# Side-chain choices in a minibinder against an Acidipropionibacterium methyltransferase

A lone tyrosine sits in the binding site of this putative methylated DNA-protein cysteine methyltransferase from Acidipropionibacterium, alongside an arginine-rich helix and a stretch of loop. The starting design, a 94-residue minibinder, was modelled with its first and third helices across that surface.

Target sequence: MDGEELIDRVLLAADLVPRGRVVSYGDLAELVGTTARMVGRIMARHGHDVCWWRVVNASGHLPPALLGRAAPHWAEEGTRRNAAGTACRMSVALADLAALGERYRGELAAAGDGTR

Starting binder: SSYESEQAFDIVYDLFEALIDAILNGKSDEVVEAIMNQIVEKSDKEIFESLHFLFNSIVSEDKGASKEMKKKIFKVLKKVEKKFKKKAKRLGLN

A model of the two together, with the target as the first chain:
């Protein structure tokens, strides 16, 4: 899998995270078949084109500089947060990873990416 | 942000990856220290805080590295943060 294809796959998977739900860097990495380091790099460089506020760390946090921009999105989408409002409450906000995986693989097959 | 700021982000990102790789490959303390100093030199506050947060997160979520190795990486990430804060405090007094 070349670098452009990997970028496209990570962004596709991130874009499929449902409104009001989030995933971690590690969850996306497992889904796509890459590393959390590579997901972090791709989100940092290319994430502005997708719903980047739906990709958080395993404790539900984003980099501090992004909190002010993410919080309105979380509020609008009804994303459950911790008491302080500073992170997603992962116990309830985490996306259904099995359902996400099914959608991802379906979209990937329809696009013709990687299966040929 | 400016084009120059985006290039600086990529440079510092690659330095953090080099730092992690140096630790994983057992490079000398001198090599690790040199990379930390380059991160501090090349970073502004926004770049440093964002990438330091990101690398702590992705190391924590990595399933391939041993707990012992992660502890070594976290110790070094804390050291580079201390170095950056000392530099930023010194420069911010101007």
């Amino acid at each position: 899998m070349d670098g452009e294809e990997l970028i496209d796959r990570v962004l596709l998977a991130a874009d499929l995270v449902p409104r009001g739900r989030v995933v971690s860097y590690g969850d996306l990495a497992e889904l796509v078949g890459t590393t959390a380091r590579m997901v972090g790099r791709i989100m940092a460089r290319h994430g502005h084109d997708v719903c980047w506020w739906r990709v958080v760390n395993a404790s539900g946090h984003l980099p501090p500089a992004l909190l002010g921009r993410a919080a309105p999105h979380w509020a609008e989408e009804g994303t459950r947060r911790n008491a302080a409002g500073t992170a997603c409450r992962m116990s309830v906000a985490l996306a259904d990873l099995a359902a996400l995986g099914e959608r991802y693989r379906g979209e990937l097959a329809a696009a013709g990416d990687g299966t040929r | 942000s400016s084009y120059e700021s985006e290039q600086a982000f990529d440079i510092v990102y690659d330095l953090f990856e080099a730092l992690i790789d140096a630790i994983l490959n057992g490079k000398s303390d001198e090599v690790v220290e040199a990379i930390m100093n380059q991160i501090v030199e090349k970073s502004d506050k926004e770049i440093f805080e964002s990438l330091h947060f990101l690398f702590n997160s992705i190391v924590s979520e990595d399933k391939g590295a041993s707990k012992e190795m992660k502890k070594k990486i976290f110790k070094v990430l804390k050291k580079v943060e201390k170095k950056f804060k000392k530099k930023a405090k010194r420069l911010g007094l101007n």

All structures and outcomes here came from computation, with variants ranked by interface scores and nothing measured experimentally. Each round mutated the current lead, meaning the best binder up to that point.

## Around the target's tyrosine and arginines

Round 1 combined E17->D, F53->V and E61->T. Binder E17 had formed salt bridges with target R37 and R41, and binder F53 had rested on target H61, L62, P63 and P64. Binder E61 had hydrogen-bonded to target S24 and the backbone of Y25, G26 and A58. Predicted affinity decreased sharply, and the variant could not be placed reliably. The shorter side chains may have fallen short of their partners.

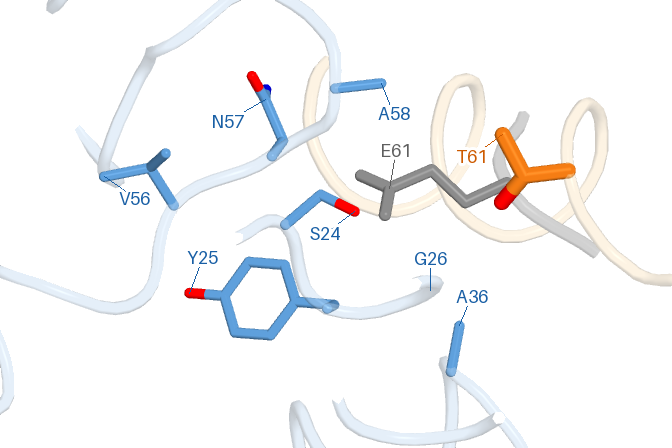
E61->T near target S24, Y25, G26 and A58, with the old side chain gray, the new one orange and target residues blue. Only one of the repeated predictions is pictured each time, with dashes for its possible hydrogen bonds; the description keeps to bonds found in a majority of the models.

Round 2 tried E17->Q, S57->M and K63->R. Besides the E17 salt bridges, this involved binder S57, hydrogen-bonded to target N57, and binder K63, paired with target E30. The variant was far inferior by the score and had no dependable pose. Lost charge at 17 or added bulk at 57 could have been responsible.

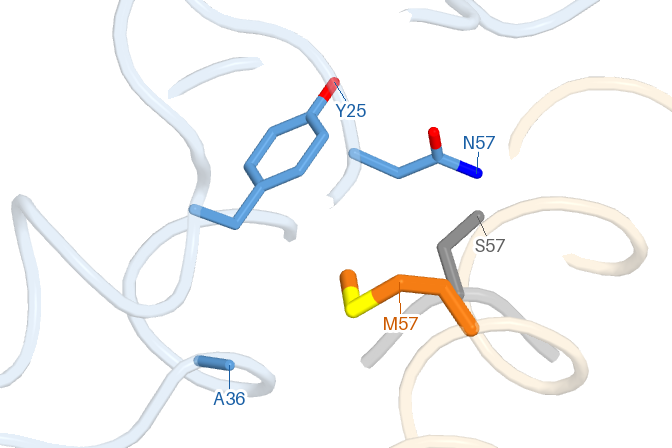
S57->M beside target Y25, A36 and N57.

In round 3, Y13->E replaced a ring that lay against target R41 and hydrogen-bonded to the backbone of R37 and R41. Predicted binding was weaker. The glutamate formed salt bridges with both arginines, but binder F9 and D10 lost their packing on target A44 and R45, respectively. Charge pairing apparently could not replace the tyrosine's shape and backbone bonding.

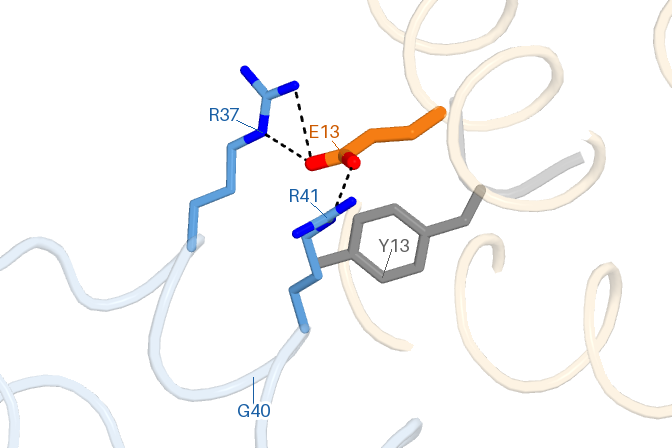
Y13->E with target R37, G40 and R41.

Round 4 made D14->W, at an aspartate paired with target R41, together with F53->W on the target's H61 to P64 stretch and E61->L at the backbone contact. The combination underperformed in silico. No trustworthy pose emerged to explain why, although a leucine side chain cannot accept the hydrogen bonds that glutamate did.

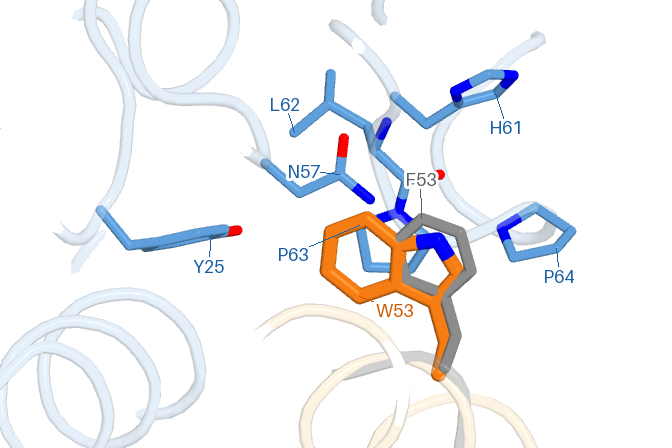
F53->W against target H61, L62, P63 and P64.

Round 5 brought D14->N, Q38->K and F53->E. Binder D14 and F53 had the contacts just described, while Q38, on the second helix, had no consistent partner. The set was predicted to be damaging, and its placement was uncertain. Putting a charge where an aromatic ring had packed was one plausible cost.

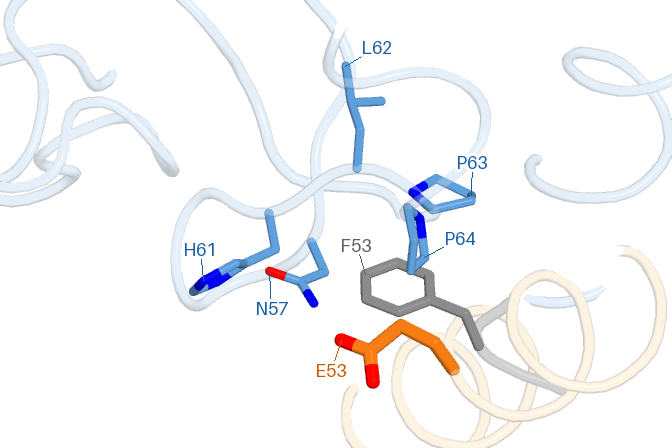
F53->E near target N57 and H61 to P64.

Round 6 tested E61->V alone, replacing the glutamate that both hydrogen-bonded to the target and nestled against its Y25, N57 and A58. Predicted binding was much weaker, with no convincing complex. Backbone NH groups are good partners for a carboxylate, and a short, nonpolar valine probably left that network unsatisfied.

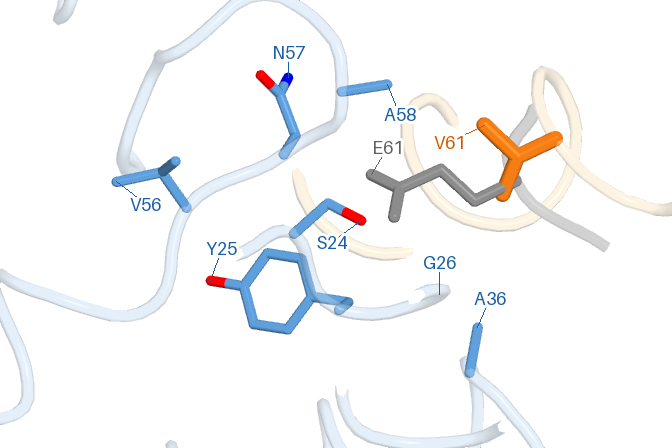
E61->V among target S24, Y25, G26, N57 and A58.

Round 7 joined D10->F and D21->E, at aspartates paired with target R45 and R37 respectively, to E61->F at the backbone contact. This variant underperformed badly in silico, and its binding mode was unresolved. Given round 6, losing binder E61 could have been enough, so the other mutations could not be judged.

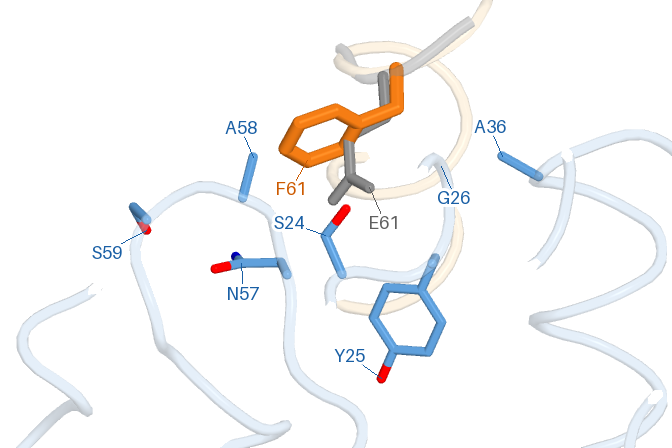
E61->F near target S24, Y25, G26 and A58, with the variant laid onto the earlier design's pose.

## The patch between target Y25 and G40

The starting design was still the current lead when round 8 applied I58->L to a residue touching target Y25, A36 and R37. Predicted affinity increased greatly, and the variant became the current lead. Leucine kept those contacts and also reached target G40, while binder E46 gained packing on target A65. Glycine leaves room on a helix surface, and leucine, branching farther from the backbone than isoleucine, probably filled it better.

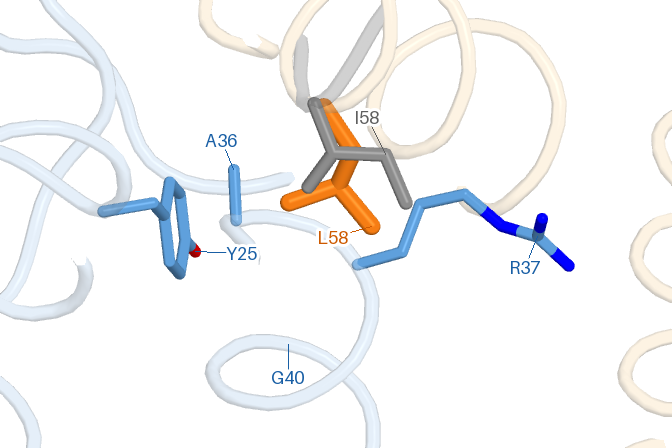
I58->L with target Y25, A36, R37 and G40.

Round 9 changed that same leucine with L58->Q. The result was far inferior by the score. Glutamine still touched target A36 and R37 but lost Y25 and G40, suggesting that similar size was not enough without a nonpolar tip.

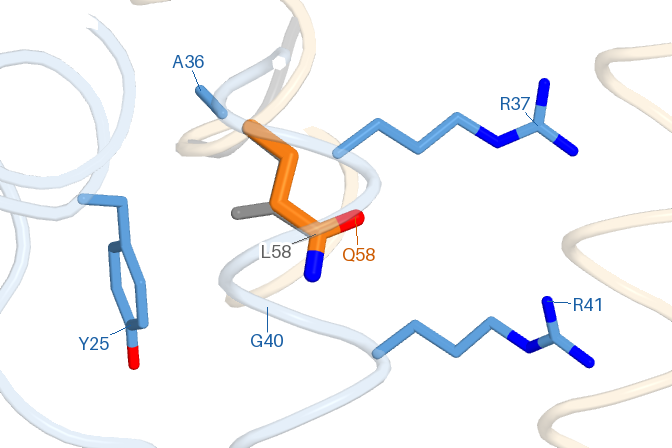
L58->Q facing target Y25, A36, R37 and G40.

## The binder's first helix

Round 10 made E4->D at a position with no lasting target contact. Predicted affinity was essentially unchanged, and the current lead kept E4. Aspartate found no partner either, as might be expected of a conservative swap outside the interface.

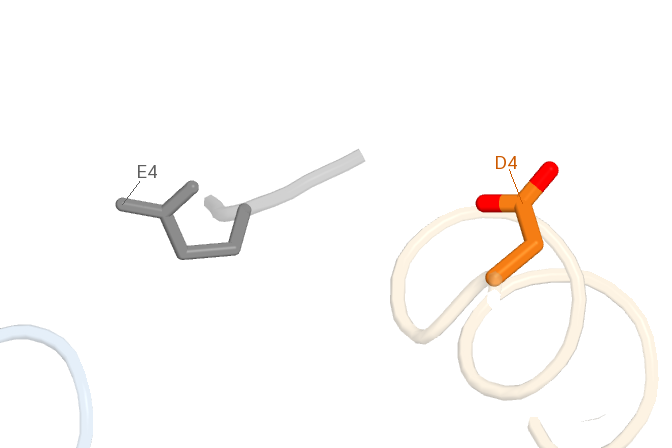
E4->D, with the old binder laid onto the new pose and no target residue close enough to draw.

Round 11 grouped Y3->H, E4->R and E17->V. In the current lead, Y3 touched target A44, P63 and L66, while binder E4 was free. Binder E17 paired with target R37 and R41 and had a backbone hydrogen bond with R37. The trio was predicted to be highly damaging. None of the new residues engaged the target steadily, binder Y13 lost its hold on target G40 and A44, and binder E61 lost its bond to target S24. Changes at 3 or 17 may have shifted the whole binder.

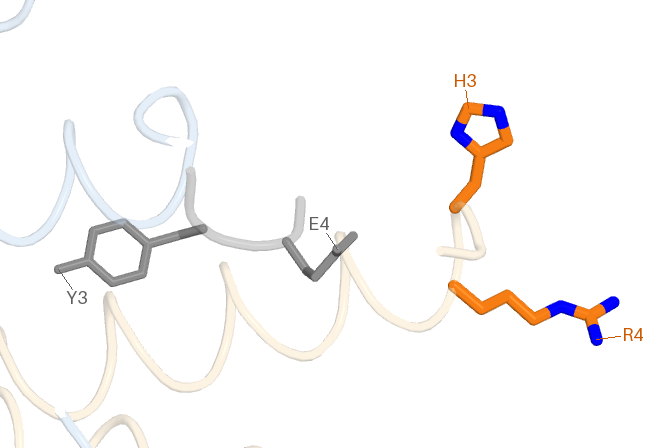
Y3->H and E4->R, with the old binder laid onto the new pose and no target residue within drawing range.

Round 12 introduced D10->Y, I20->V and A65->I. Binder D10 had paired with target R45, binder I20 had leaned on target R37, and binder A65 had no regular contact. The variant outperformed the current lead in silico and replaced it. The tyrosine packed against target R45 and hydrogen-bonded to the A44 backbone, the valine stayed on target R37, and the isoleucine only grazed it. Target R37 also traded its salt bridge with binder E17 for one with binder D62. A ring along the arginine at target position 45 may have helped, but no mutation was isolated.

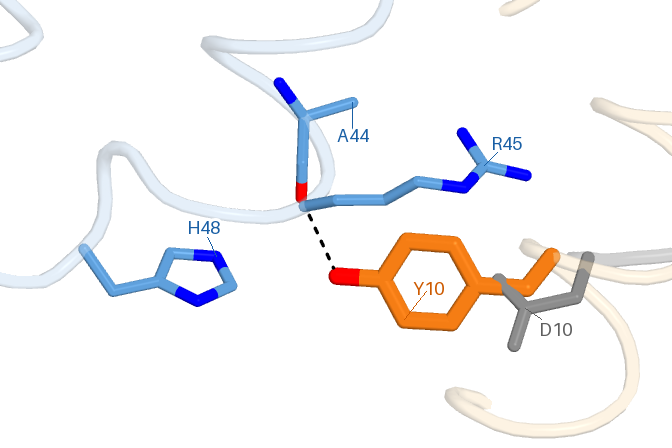
D10->Y beside target A44, R45 and H48.

## The binder's third helix and adjoining loop

Round 13 combined L24->V, L58->F and K63->R. Binder L24 had brushed target R37, binder L58 had sat against target Y25, R37 and G40, and binder K63 had paired with target E30. Predicted affinity decreased. The valine made no steady contact, the arginine kept the salt bridge, and the phenylalanine covered leucine's patch plus target A36. However, binder D62 lost target R37, so the larger ring may have disturbed its surroundings.

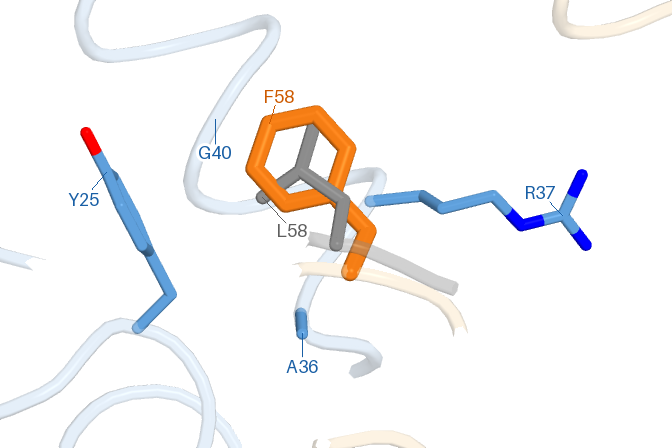
L58->F against target Y25, A36, R37 and G40.

In round 14, S57->Q lengthened the serine that touched and hydrogen-bonded to target N57. Predicted binding became much weaker. Glutamine kept both interactions, binder E61 lost its packing on target Y25, and binder E17 regained its salt bridge to target R37. These contacts hardly explained so large a drop, though crowding near binder E61 was possible.

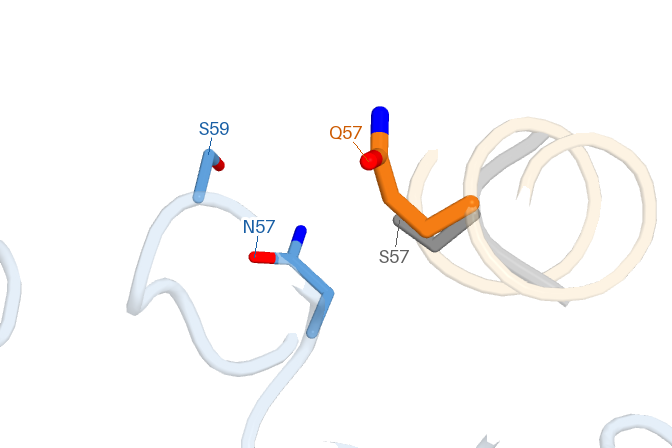
S57->Q next to target N57 and S59.

Round 15 placed L58->R on the patch formed by target Y25, R37 and G40. By the score it was far inferior, and no reliable pose was obtained. A long cation probably suited neither the snug nonpolar space nor the neighbouring target arginines.

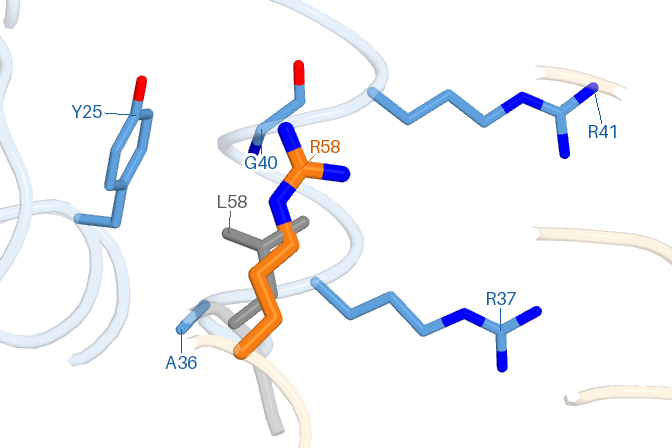
L58->R near target Y25, R37, G40 and R41.

## Target R45 and the neighbouring interface

Round 16 made Y10->F, N25->D and G64->S. Of the old residues, only binder Y10 had steady contacts, with target R45 and the A44 backbone. The set was predicted to be advantageous and was carried forward as the current lead. Phenylalanine lay against target A44 and R45, suggesting that the hydroxyl was dispensable. The aspartate remained free, the serine skimmed target T35, and binder D62 gained packing there too, so the benefit could have come from either region.

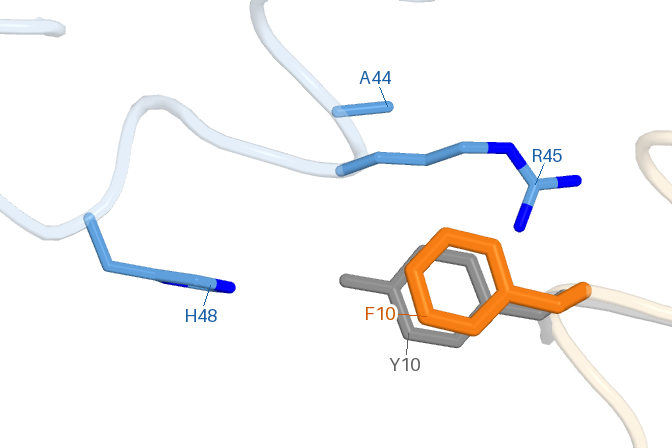
Y10->F with target A44, R45 and H48.

Round 17 tried F10->E, V20->I and S57->A, at residues that contacted target A44 and R45, R37, and N57, respectively. The variant underperformed in silico. Glutamate made only glancing contact with target R41 and R45, isoleucine stayed on target R37, and alanine touched target N57 without a hydrogen bond. Losing the ring, the serine hydroxyl or both likely mattered.

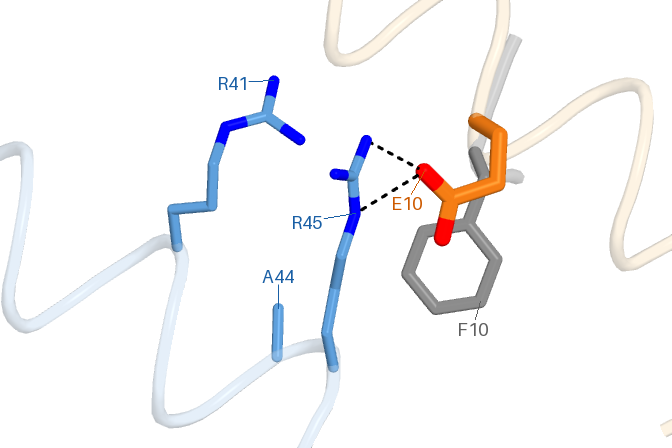
F10->E near target R41, A44 and R45.

Round 18 combined F53->W, L54->F and E61->H. Binder F53 had covered target H61 to P64, binder L54 had touched target Y25 and P63, and binder E61 had retained its hydrogen-bond network. Predicted affinity decreased steeply, leaving no credible pose. Removing the carboxylate was a likely cause, perhaps compounded by the larger rings.

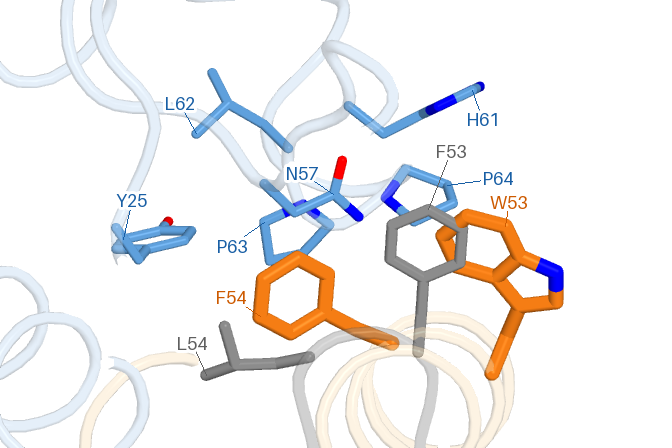
F53->W and L54->F beside target Y25, N57 and H61 to P64.

Round 19 applied F10->M, L54->Q and L58->A, replacing the ring on target A44 and R45 and both leucines on target Y25. Predicted binding was far weaker. Methionine kept only target R45, glutamine hydrogen-bonded to the target G40 backbone, and alanine reached only target R37. Binder D14 also lost its salt bridge to target R41. Uncovering the target's tyrosine probably contributed.

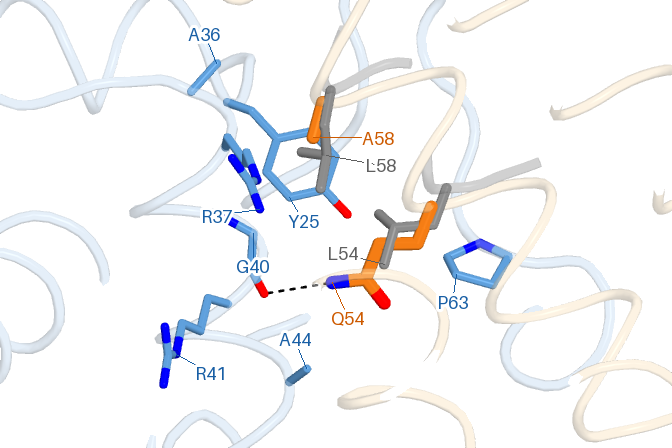
L58->A and L54->Q with target Y25, R37, G40 and P63.

## The interface as a whole

The best design was the one from round 16, far superior to the start by the score and with a confidently predicted interface. Relative to the start, it carried D10->F, I20->V, N25->D, I58->L, G64->S and A65->I.

Final binder: SSYESEQAFFIVYDLFEALVDAILDGKSDEVVEAIMNQIVEKSDKEIFESLHFLFNSLVSEDKSISKEMKKKIFKVLKKVEKKFKKKAKRLGLN

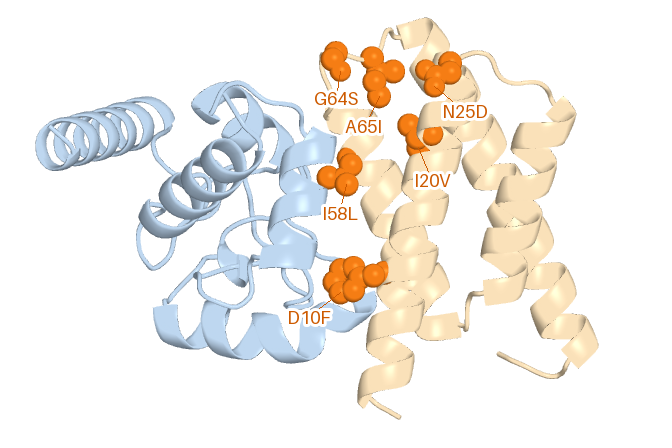
The final complex, with the target pale blue, the binder pale orange and side chains that differ from the start as orange spheres.

On the binder's third helix, the predictions favored leucine at 58 against target Y25 and G40, glutamate at 61 for target S24 and the nearby backbone, and a small serine at 57 beside target N57. Single mutations supported each choice. Binder F53 and L54 supplied nonpolar packing around target P63, although they were only changed in combinations.

On the first helix, the predictions favored tyrosine at 13 and, less certainly, an aromatic ring at 10 against target R45. Binder D14, E17 and D21, with D62 in the loop, met the target's arginines, and binder K63 met target E30. The modelled results argued against replacing binder E61, lengthening residue 57, putting a polar or charged group at 58, or trading a well-packed ring for an acid simply because the target surface was positive.